Researcher: The target is a DUF1579 domain-containing protein from Rhodomicrobium. Its site consists of strands and adjoining loops.

The target sequence: MFKAVVATCTAALTLAAANPAFALCSSQGLELMKSLDGTWKGKGAVTPIGGSPERIACRISYSLAGGDKINQLITCAGAAWKIEAASRVTCTGNRVEGLFEEKVAHNTGAVTGSIDGNQLVFEADSPNFRGNFHVTFKATGSHIVSITQFDSAKGRQVPVASVQLTR

The starting 70-residue minibinder: MPVNLEKLKEAEEAFDRFVKRLDNGDLEKAEEERRLYFYFLYKAYGPRDEEERRRYLYLLEYGAPSPFSQ

Backbone model:
């Protein structure tokens, strides 16, 4: 009844030596994060759902951490409102995941998304905010951030912000 | 009531200063210029009704909220 099965130890070690390959940030993802590093400035507009368009200006700073993480500080404002946000995002393969904090309204939430070529597409989600972000790289030293939100009255995603950023 | 063009010009100048301060990372001074920008817009256009007047006076005293807050 208590017979030892020793013949399978080699196969078990082989499986253990082939530990699951956790995807590191892809070379394209690393290159994208390196290209973001630094401070970006720009202007654009915001149109709150049910509201009127308003001019805004933004300053966004990115800093790399640990080879697979990027920190972001965002300050945007117009006449009637402002945003001060921070995020910490980790890249795995072509996916990004992390947390954000918006300091004016004290919202905290999750960031999830992916890198697809020269685009970063992600959702920021908290109890009081959900938005879909498209970061599109146009040329060296330039990108556009576009934001959509679901408008329940119209039953669709509607554009709510666009900012062109340069370094 | 007609738009006050002198105040509108002051608003545009304040916005330009706000952008310069923000670009340089002078966040406290950028906020000062943003508040002036809002003030001059308020003086240029004025409120359309009493509710809008109360909202503008509130924002002038307490500052702008996040667009994502109630």
């Amino acid at each position: 009844m208590f017979k030892a099965v020793v013949a399978t130890c080699t196969a078990a070690l082989t499986l253990a030596a082939a530990n699951p390959a956790f995807a590191l940030c892809s070379s394209q993802g690393l290159e994208l994060m390196k290209s973001l590093d630094g401070t970006w400035k720009g202007k654009g507009a915001v149109t709150p759902i049910g509201g009127s368009p308003e001019r805004i200006a933004c300053r966004i700073s990115y800093s790399l951490a640990g080879g697979d993480k990027i920190n972001q500080l965002i300050t945007c404002a117009g006449a009637a409102w402002k945003i001060e946000a921070a995020s910490r995002v980790t890249c795995t393969g072509n996916r990004v995941e992390g947390l954000f904090e918006e300091k004016v309204a004290h919202n905290t939430g999750a960031v999830t998304g992916s890198i697809d070529g020269n685009q970063l597409v992600f959702e920021a989600d908290s109890p009081n905010f959900r938005g879909n972000f498209h970061v599109t790289f146009k040329a060296t030293g330039s990108h556009i951030v576009s934001i959509t939100q679901f408008d329940s009255a119209k039953g669709r995603q509607v554009p709510v912000a666009s900012v062109q950023l340069t370094r | 009531m007609p738009v006050n063009l002198e105040k509108l010009k002051e608003a545009e100048e304040a916005f330009d200063r706000f952008v310069k301060r923000l670009d340089n990372g002078d966040l406290e001074k950028a906020e000062e210029e943003r508040r002036l920008y809002f003030y001059f817009l308020y003086k240029a256009y004025g409120p359309r009704d009493e509710e809008e007047r109360r909202r503008y006076l509130y924002l002038l005293e307490y500052g702008a909220p996040s667009p994502f807050s109630q």

Modeller: Every structure here, and every gain, loss or tie, is computed rather than measured. Edited residues are the binder's, and their contact partners are the target's. Each design builds on the template, the best so far, and its edits are kept only if it ranks higher.

Researcher: What comes of alanine in place of Asp23, which touches Lys41 and Arg59, and phenylalanine in place of Leu27, which grazes Thr75?

Modeller: Predicted affinity increases, making this the template. Ala23 keeps the contacts, including a backbone hydrogen bond to Arg59. Phe27 lies against Arg59 and Thr75, plausibly adding packing, though neither edit is isolated.

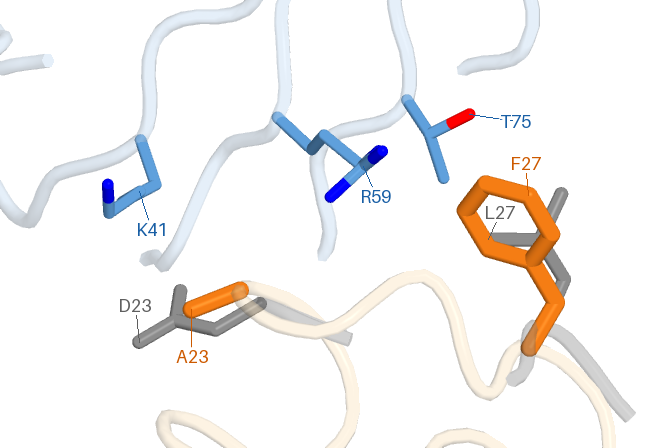
Alanine at 23 and phenylalanine at 27 by Lys41, Arg59 and Thr75, with old side chains gray, new ones orange and target residues blue. These views use one predicted model apiece and draw its polar contacts as dashes; a bond that most other predictions lack is treated as absent in the text.

Researcher: And lysine in place of Phe18, which rests on Ala57 and Ala77, with glutamine in place of Phe68, nestled among Ile83, Phe129 and Ile147?

Modeller: A large predicted loss, with no reliable binding pose. Both edits put polar groups against nonpolar surfaces, so either could be responsible.

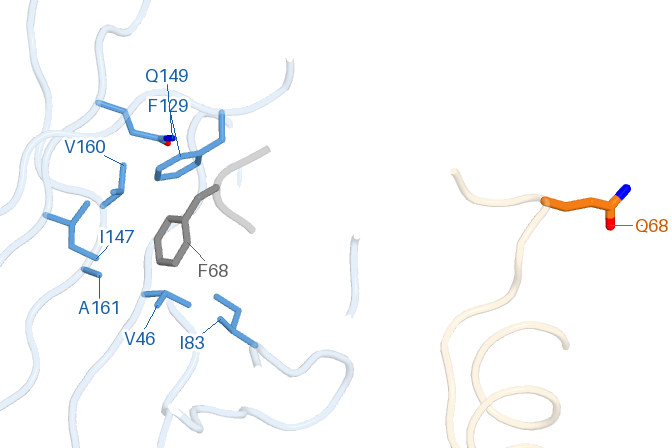
Glutamine at 68, overlaid on the template pose, near target Ile83, Phe129 and Ile147.

Researcher: What about leucine in place of Phe38, which covers Ala79 and Ala80, and asparagine in place of Asp49, which has no steady partner?

Modeller: The ranking is essentially unchanged, so the template stays. Leu38 retains Ala79, which may be enough, and Asn49 remains unengaged.

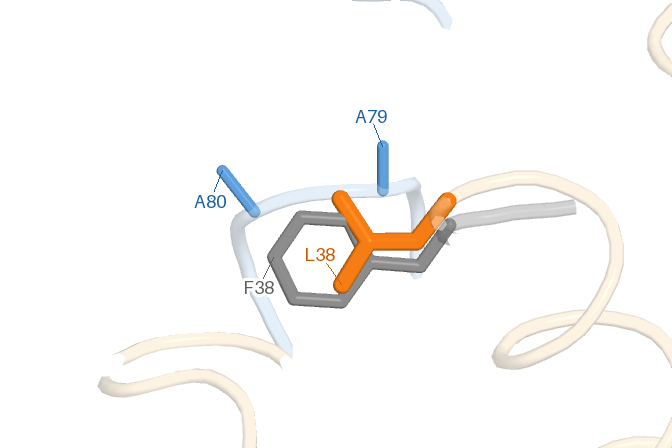
Leucine at 38 beside target Ala79 and Ala80.

Researcher: Take tyrosine in place of Phe15, on target Arg55, with alanine in place of Leu22 and leucine in place of Phe27, both on Arg59 and Thr75.

Modeller: It ranks far lower and finds no dependable pose. Shrinking two side chains probably strips packing from the target strands, and the added hydroxyl's role is unclear.

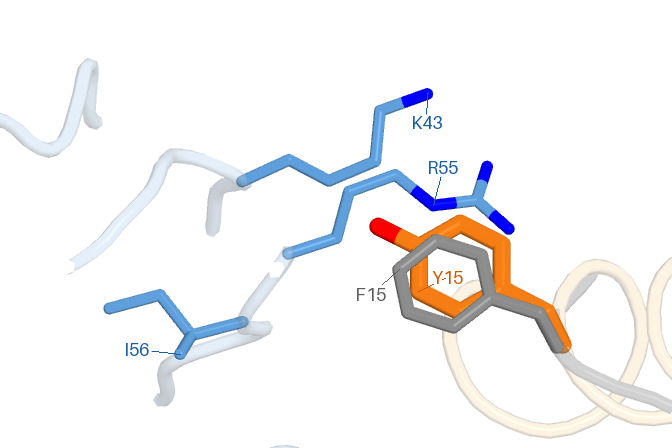
Tyrosine at 15, overlaid on the template pose, near target Lys43, Arg55 and Ile56.

Researcher: How about valine in place of Leu59, which grazes Ala80, and valine in place of Pro67, which meets Val46, Pro48 and Trp81?

Modeller: This is predicted to bind better and becomes the template. Val59 stays peripheral, while Val67 adds Ile83 and a backbone hydrogen bond with Lys82. Unlike proline, valine has a backbone NH to donate, which may help.

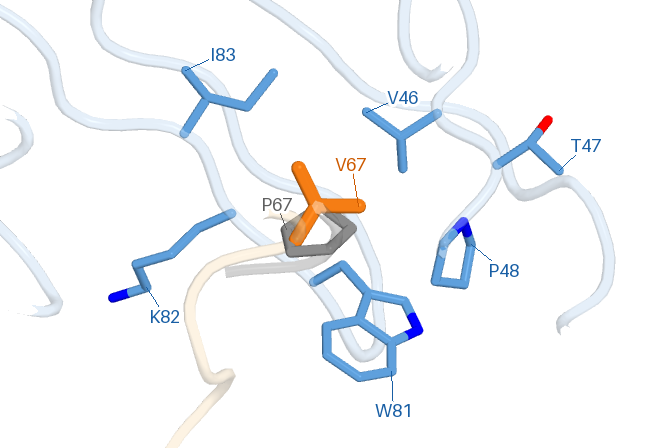
Valine at 67 among target Val46, Trp81, Lys82 and Ile83.

Researcher: And glutamine in place of Glu31, which brushes Lys82, with methionine in place of Ala64, on Ala80 and Trp81?

Modeller: Predicted affinity decreases sharply. Gln31 has no steady partner, and Met64 adds Lys82. The contacts hardly explain so large a drop, though lost charge attraction might contribute.

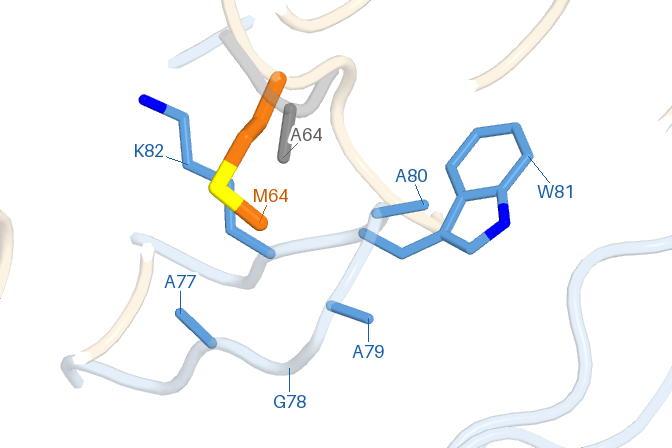
Methionine at 64 by target Ala80, Trp81 and Lys82.

Researcher: Consider lysine in place of Phe18, on Ala57 and Ala77; glycine in place of Ala23, on Lys41 and Arg59; and tyrosine in place of Gln70, on Ile49.

Modeller: The modelled interface deteriorates greatly. Lys18 hydrogen-bonds to the backbone of Ala77 and Gly78, but Gly23 loses the Arg59 bond and Tyr70 disengages. Polar bonds may not replace ring packing, and glycine may loosen the helix.

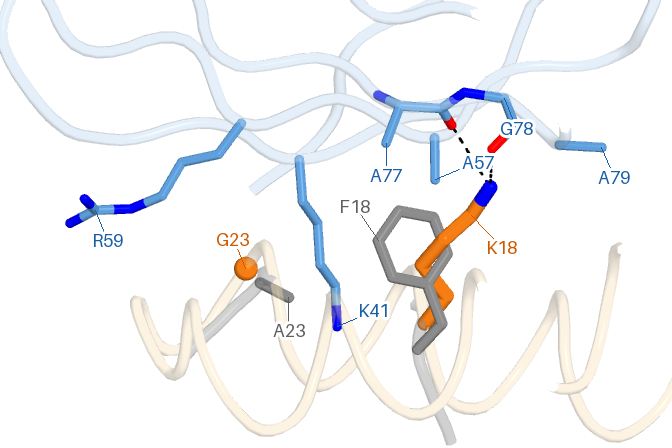
Lysine at 18 and glycine at 23 near target Lys41, Ala57, Arg59 and Ala77.

Researcher: What of aspartate in place of Glu12 and isoleucine in place of Phe15, both contacting target Arg55, plus isoleucine in place of Leu22, on Ala57, Cys58 and Arg59?

Modeller: It ranks far lower, without a trustworthy pose. Shorter aspartate may miss the salt bridge, and beta-branched isoleucines may suit this helix poorly.

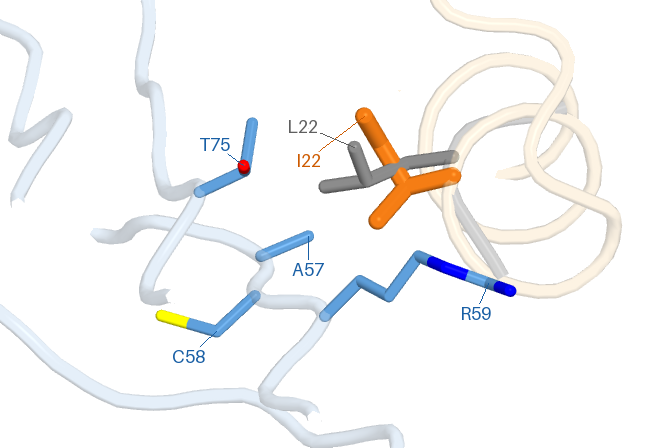
Isoleucine at 22, overlaid on the template pose, by target Ala57, Cys58 and Arg59.

Researcher: And glutamate in place of Asn24, which skims Arg59, with methionine in place of Arg34, which meets Gly78 and hydrogen-bonds to Ala79's backbone?

Modeller: The predicted loss is large, and the pose uncertain. Methionine's side chain cannot donate that hydrogen bond, one possible cause.

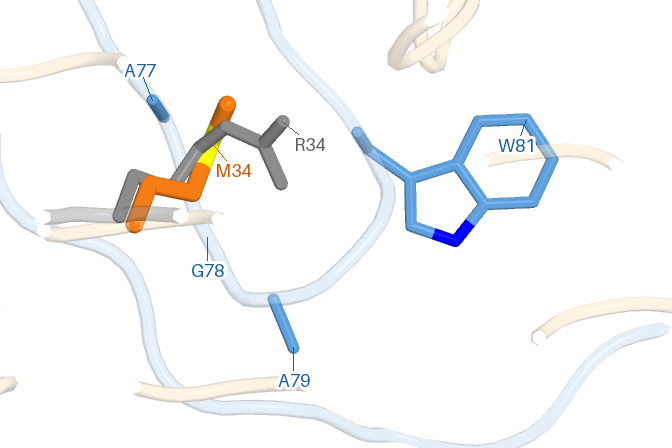
Methionine at 34 near target Gly78 and Ala79.

Researcher: How does alanine in place of Val19, on Lys43 and Ala57, fare with isoleucine in place of Val67, on Val46, Pro48, Trp81 and Ile83?

Modeller: That design is predicted to bind worse. Ala19 scarcely reaches its partners, and Ile67 loses Val46, Pro48 and the Lys82 bond. One side chain may be too small, the other awkwardly large.

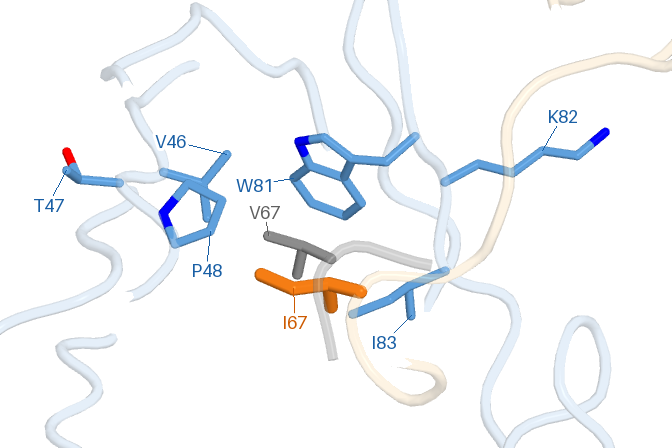
Isoleucine at 67 near target Trp81, Lys82 and Ile83.

Researcher: Take tryptophan in place of Phe18, on Ala57 and Ala77; isoleucine in place of Phe68, in the Phe129 pocket; and valine in place of Ser69, which brushes Glu102 and Ala105.

Modeller: Predicted affinity decreases steeply, and no clear pose emerges. Positions 18 and 68 remain hydrophobic, so shape probably matters too.

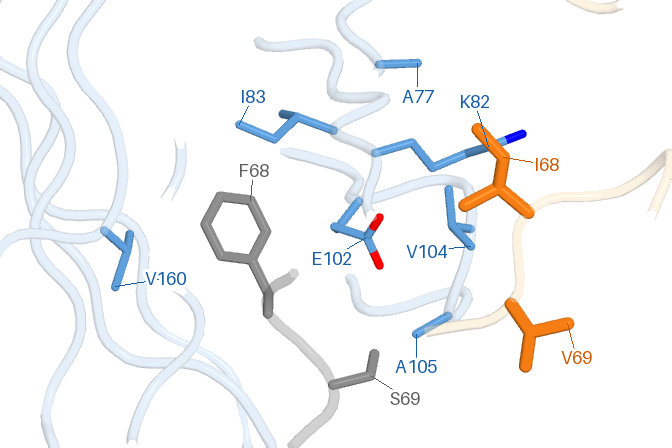
Isoleucine at 68 and valine at 69, overlaid on the template pose, near target Ile83 and Glu102.

Researcher: What about aspartate in place of Ala23, on Lys41 and Arg59, and proline in place of Ala64, on Ala80 and Trp81?

Modeller: It ranks about level, so neither edit is kept. Pro64 adds Lys82, and Asp23 retains the Arg59 bond, presumably because that uses the binder's backbone.

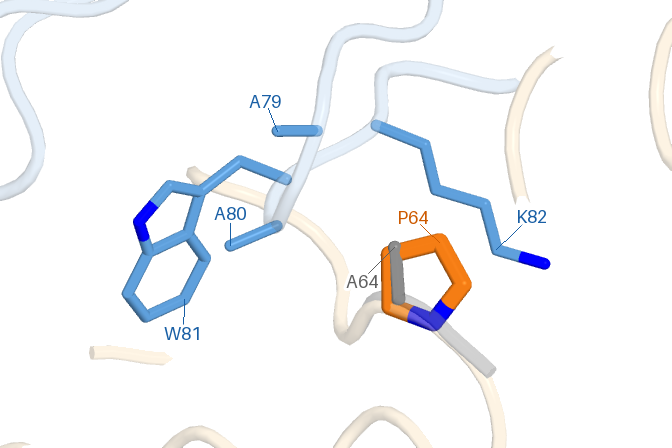
Proline at 64 beside target Ala80, Trp81 and Lys82.

Researcher: Consider tyrosine in place of Phe38, on Ala79; lysine in place of Glu61, without a steady partner; and asparagine in place of Ser69, which brushes Glu102 and Ala105.

Modeller: The modelled interface improves, giving a new template. Tyr38 adds Ala80, and Asn69's backbone takes over a hydrogen bond to Gln149 from binder Phe68. Either could help, and an indirect effect of the unengaged Lys61 remains possible.

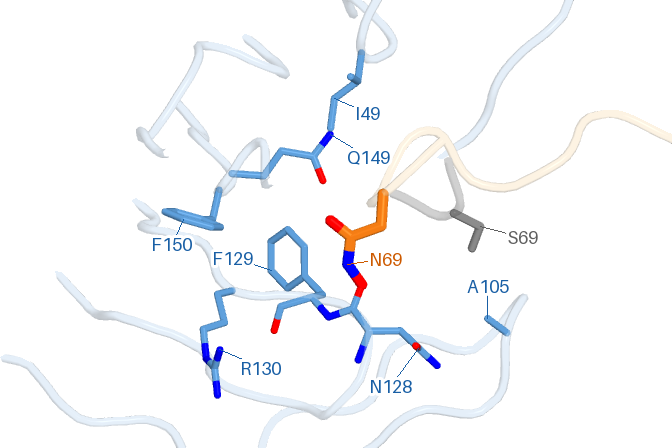
Asparagine at 69 near target Asn128, Phe129 and Gln149.

Researcher: And aspartate in place of Ala23, on Lys41 and Arg59; leucine in place of Tyr38, on Ala79 and Ala80; and proline in place of Val67, backbone-bonded to Lys82 and Gln149?

Modeller: A large predicted loss. Asp23 keeps its contacts, Leu38 loses Ala80, and Pro67 loses both bonds and some packing. The binder's tail seems less well anchored.

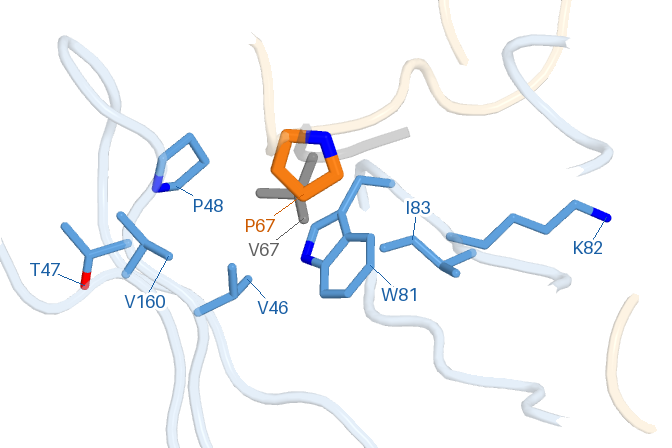
Proline at 67 near target Trp81, Lys82 and Ile83.

Researcher: What of tyrosine in place of Phe18, on Ala57 and Ala77; lysine in place of Leu22, on Ala57 through Arg59; and histidine in place of Asn24, skimming Arg59?

Modeller: It is predicted to bind much worse, with no settled pose. A buried hydroxyl, or a positive charge beside target Arg59, could be costly.

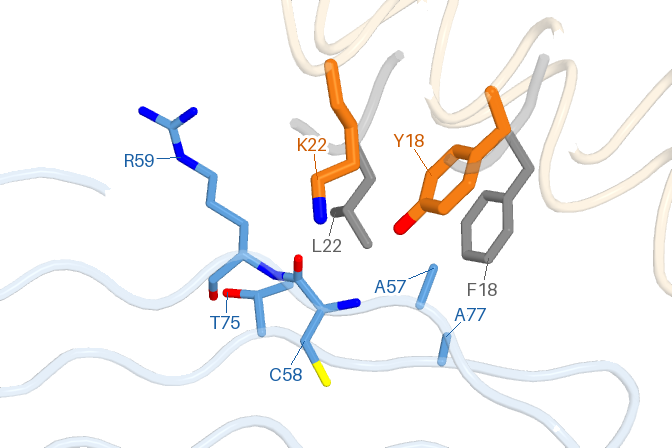
Lysine at 22 and tyrosine at 18, overlaid on the template pose, near target Ala57, Arg59 and Ala77.

Researcher: How about tryptophan in place of Phe18, on those same alanines, and valine in place of Ala64, on Ala80 through Lys82?

Modeller: This ranks far lower. Trp18 keeps its partners, but the pose shifts, Val64 disengages and binder Phe27 leaves Arg59 and Thr75. Added bulk may displace the binder.

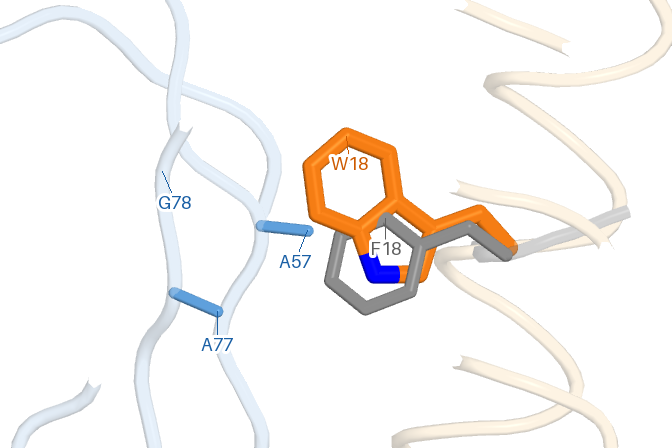
Tryptophan at 18 by target Ala57, Ala77 and Gly78.

Researcher: Take proline in place of Val67, backbone-bonded to Lys82 and Gln149, and serine in place of Asn69, also backbone-bonded to Gln149.

Modeller: Predicted affinity decreases. Pro67 still meets Val46, Trp81 and Ile83, and Ser69 grazes Asn128, but those hydrogen bonds disappear, a likely cause.

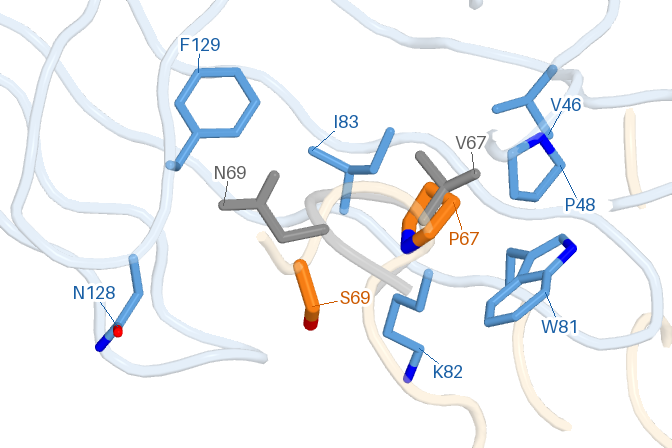
Proline at 67 and serine at 69 near target Trp81, Lys82 and Asn128.

Researcher: And glutamine in place of Leu41, which brushes Ala79, with phenylalanine in place of Val67, among Val46, Trp81 and Ile83?

Modeller: The modelled interface deteriorates markedly. Gln41 stays marginal, while Phe67 adds Phe129 but loses the Gln149 bond, and binder Phe15 leaves Lys43 and Ile56. The ring may unseat the binder, or glutamine may weaken its fold.

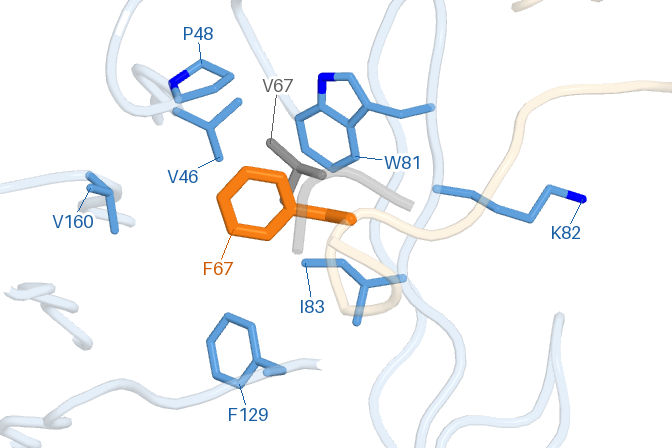
Phenylalanine at 67 among target Val46, Trp81, Ile83 and Phe129.

Researcher: What about leucine in place of Val59, on Ala80, and serine in place of Asn69, bonded to Gln149?

Modeller: The predicted loss is large. Leu59 keeps Ala80, but Ser69 disengages and binder Arg55 leaves target Ala80. The missing bond may contribute, though it does not explain why serine fares worse here than alongside Pro67.

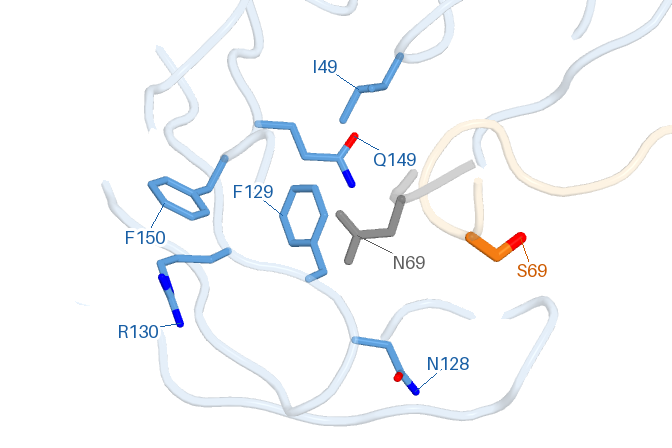
Serine at 69 near target Asn128, Phe129 and Gln149.

Researcher: Which design is best overall?

Modeller: The template carrying Ala23, Phe27, Tyr38, Val59, Lys61, Val67 and Asn69, which ranks far higher than the start.

Its sequence: MPVNLEKLKEAEEAFDRFVKRLANGDFEKAEEERRLYYYFLYKAYGPRDEEERRRYLYVLKYGAPSVFNQ

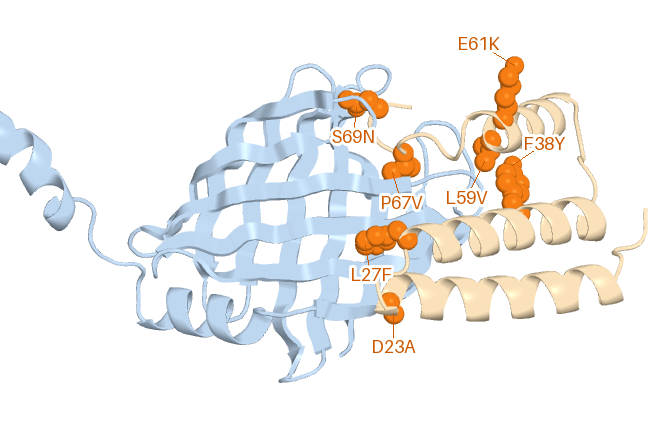
The final complex, with target pale blue, binder pale orange and side chains that differ from the start as orange spheres.

Researcher: What does this target want from a binder?

Modeller: The edits come in groups, so individual roles are inferred. The predictions favor a hydrophobic binder face of Phe15, Phe18, Val19, Leu22 and Phe27 over the target strands around Ala57, with binder Glu12 pairing with target Arg55. At the target's Ala79 loop, they favor a hydrogen-bond donor, Arg34, and ring packing from Tyr38.

In the binder's tail, they favor compact Val67 bonding to target Lys82 through its backbone, Phe68 filling the pocket by target Ile83 and Phe129, and Asn69's backbone meeting target Gln149. Binder position 23 appears to accept alanine or aspartate, and 64 alanine or proline. The predictions disfavor designs with polar or reshaped side chains at 18, 22 and 68, methionine or valine at 64, and proline or anything larger than valine at 67.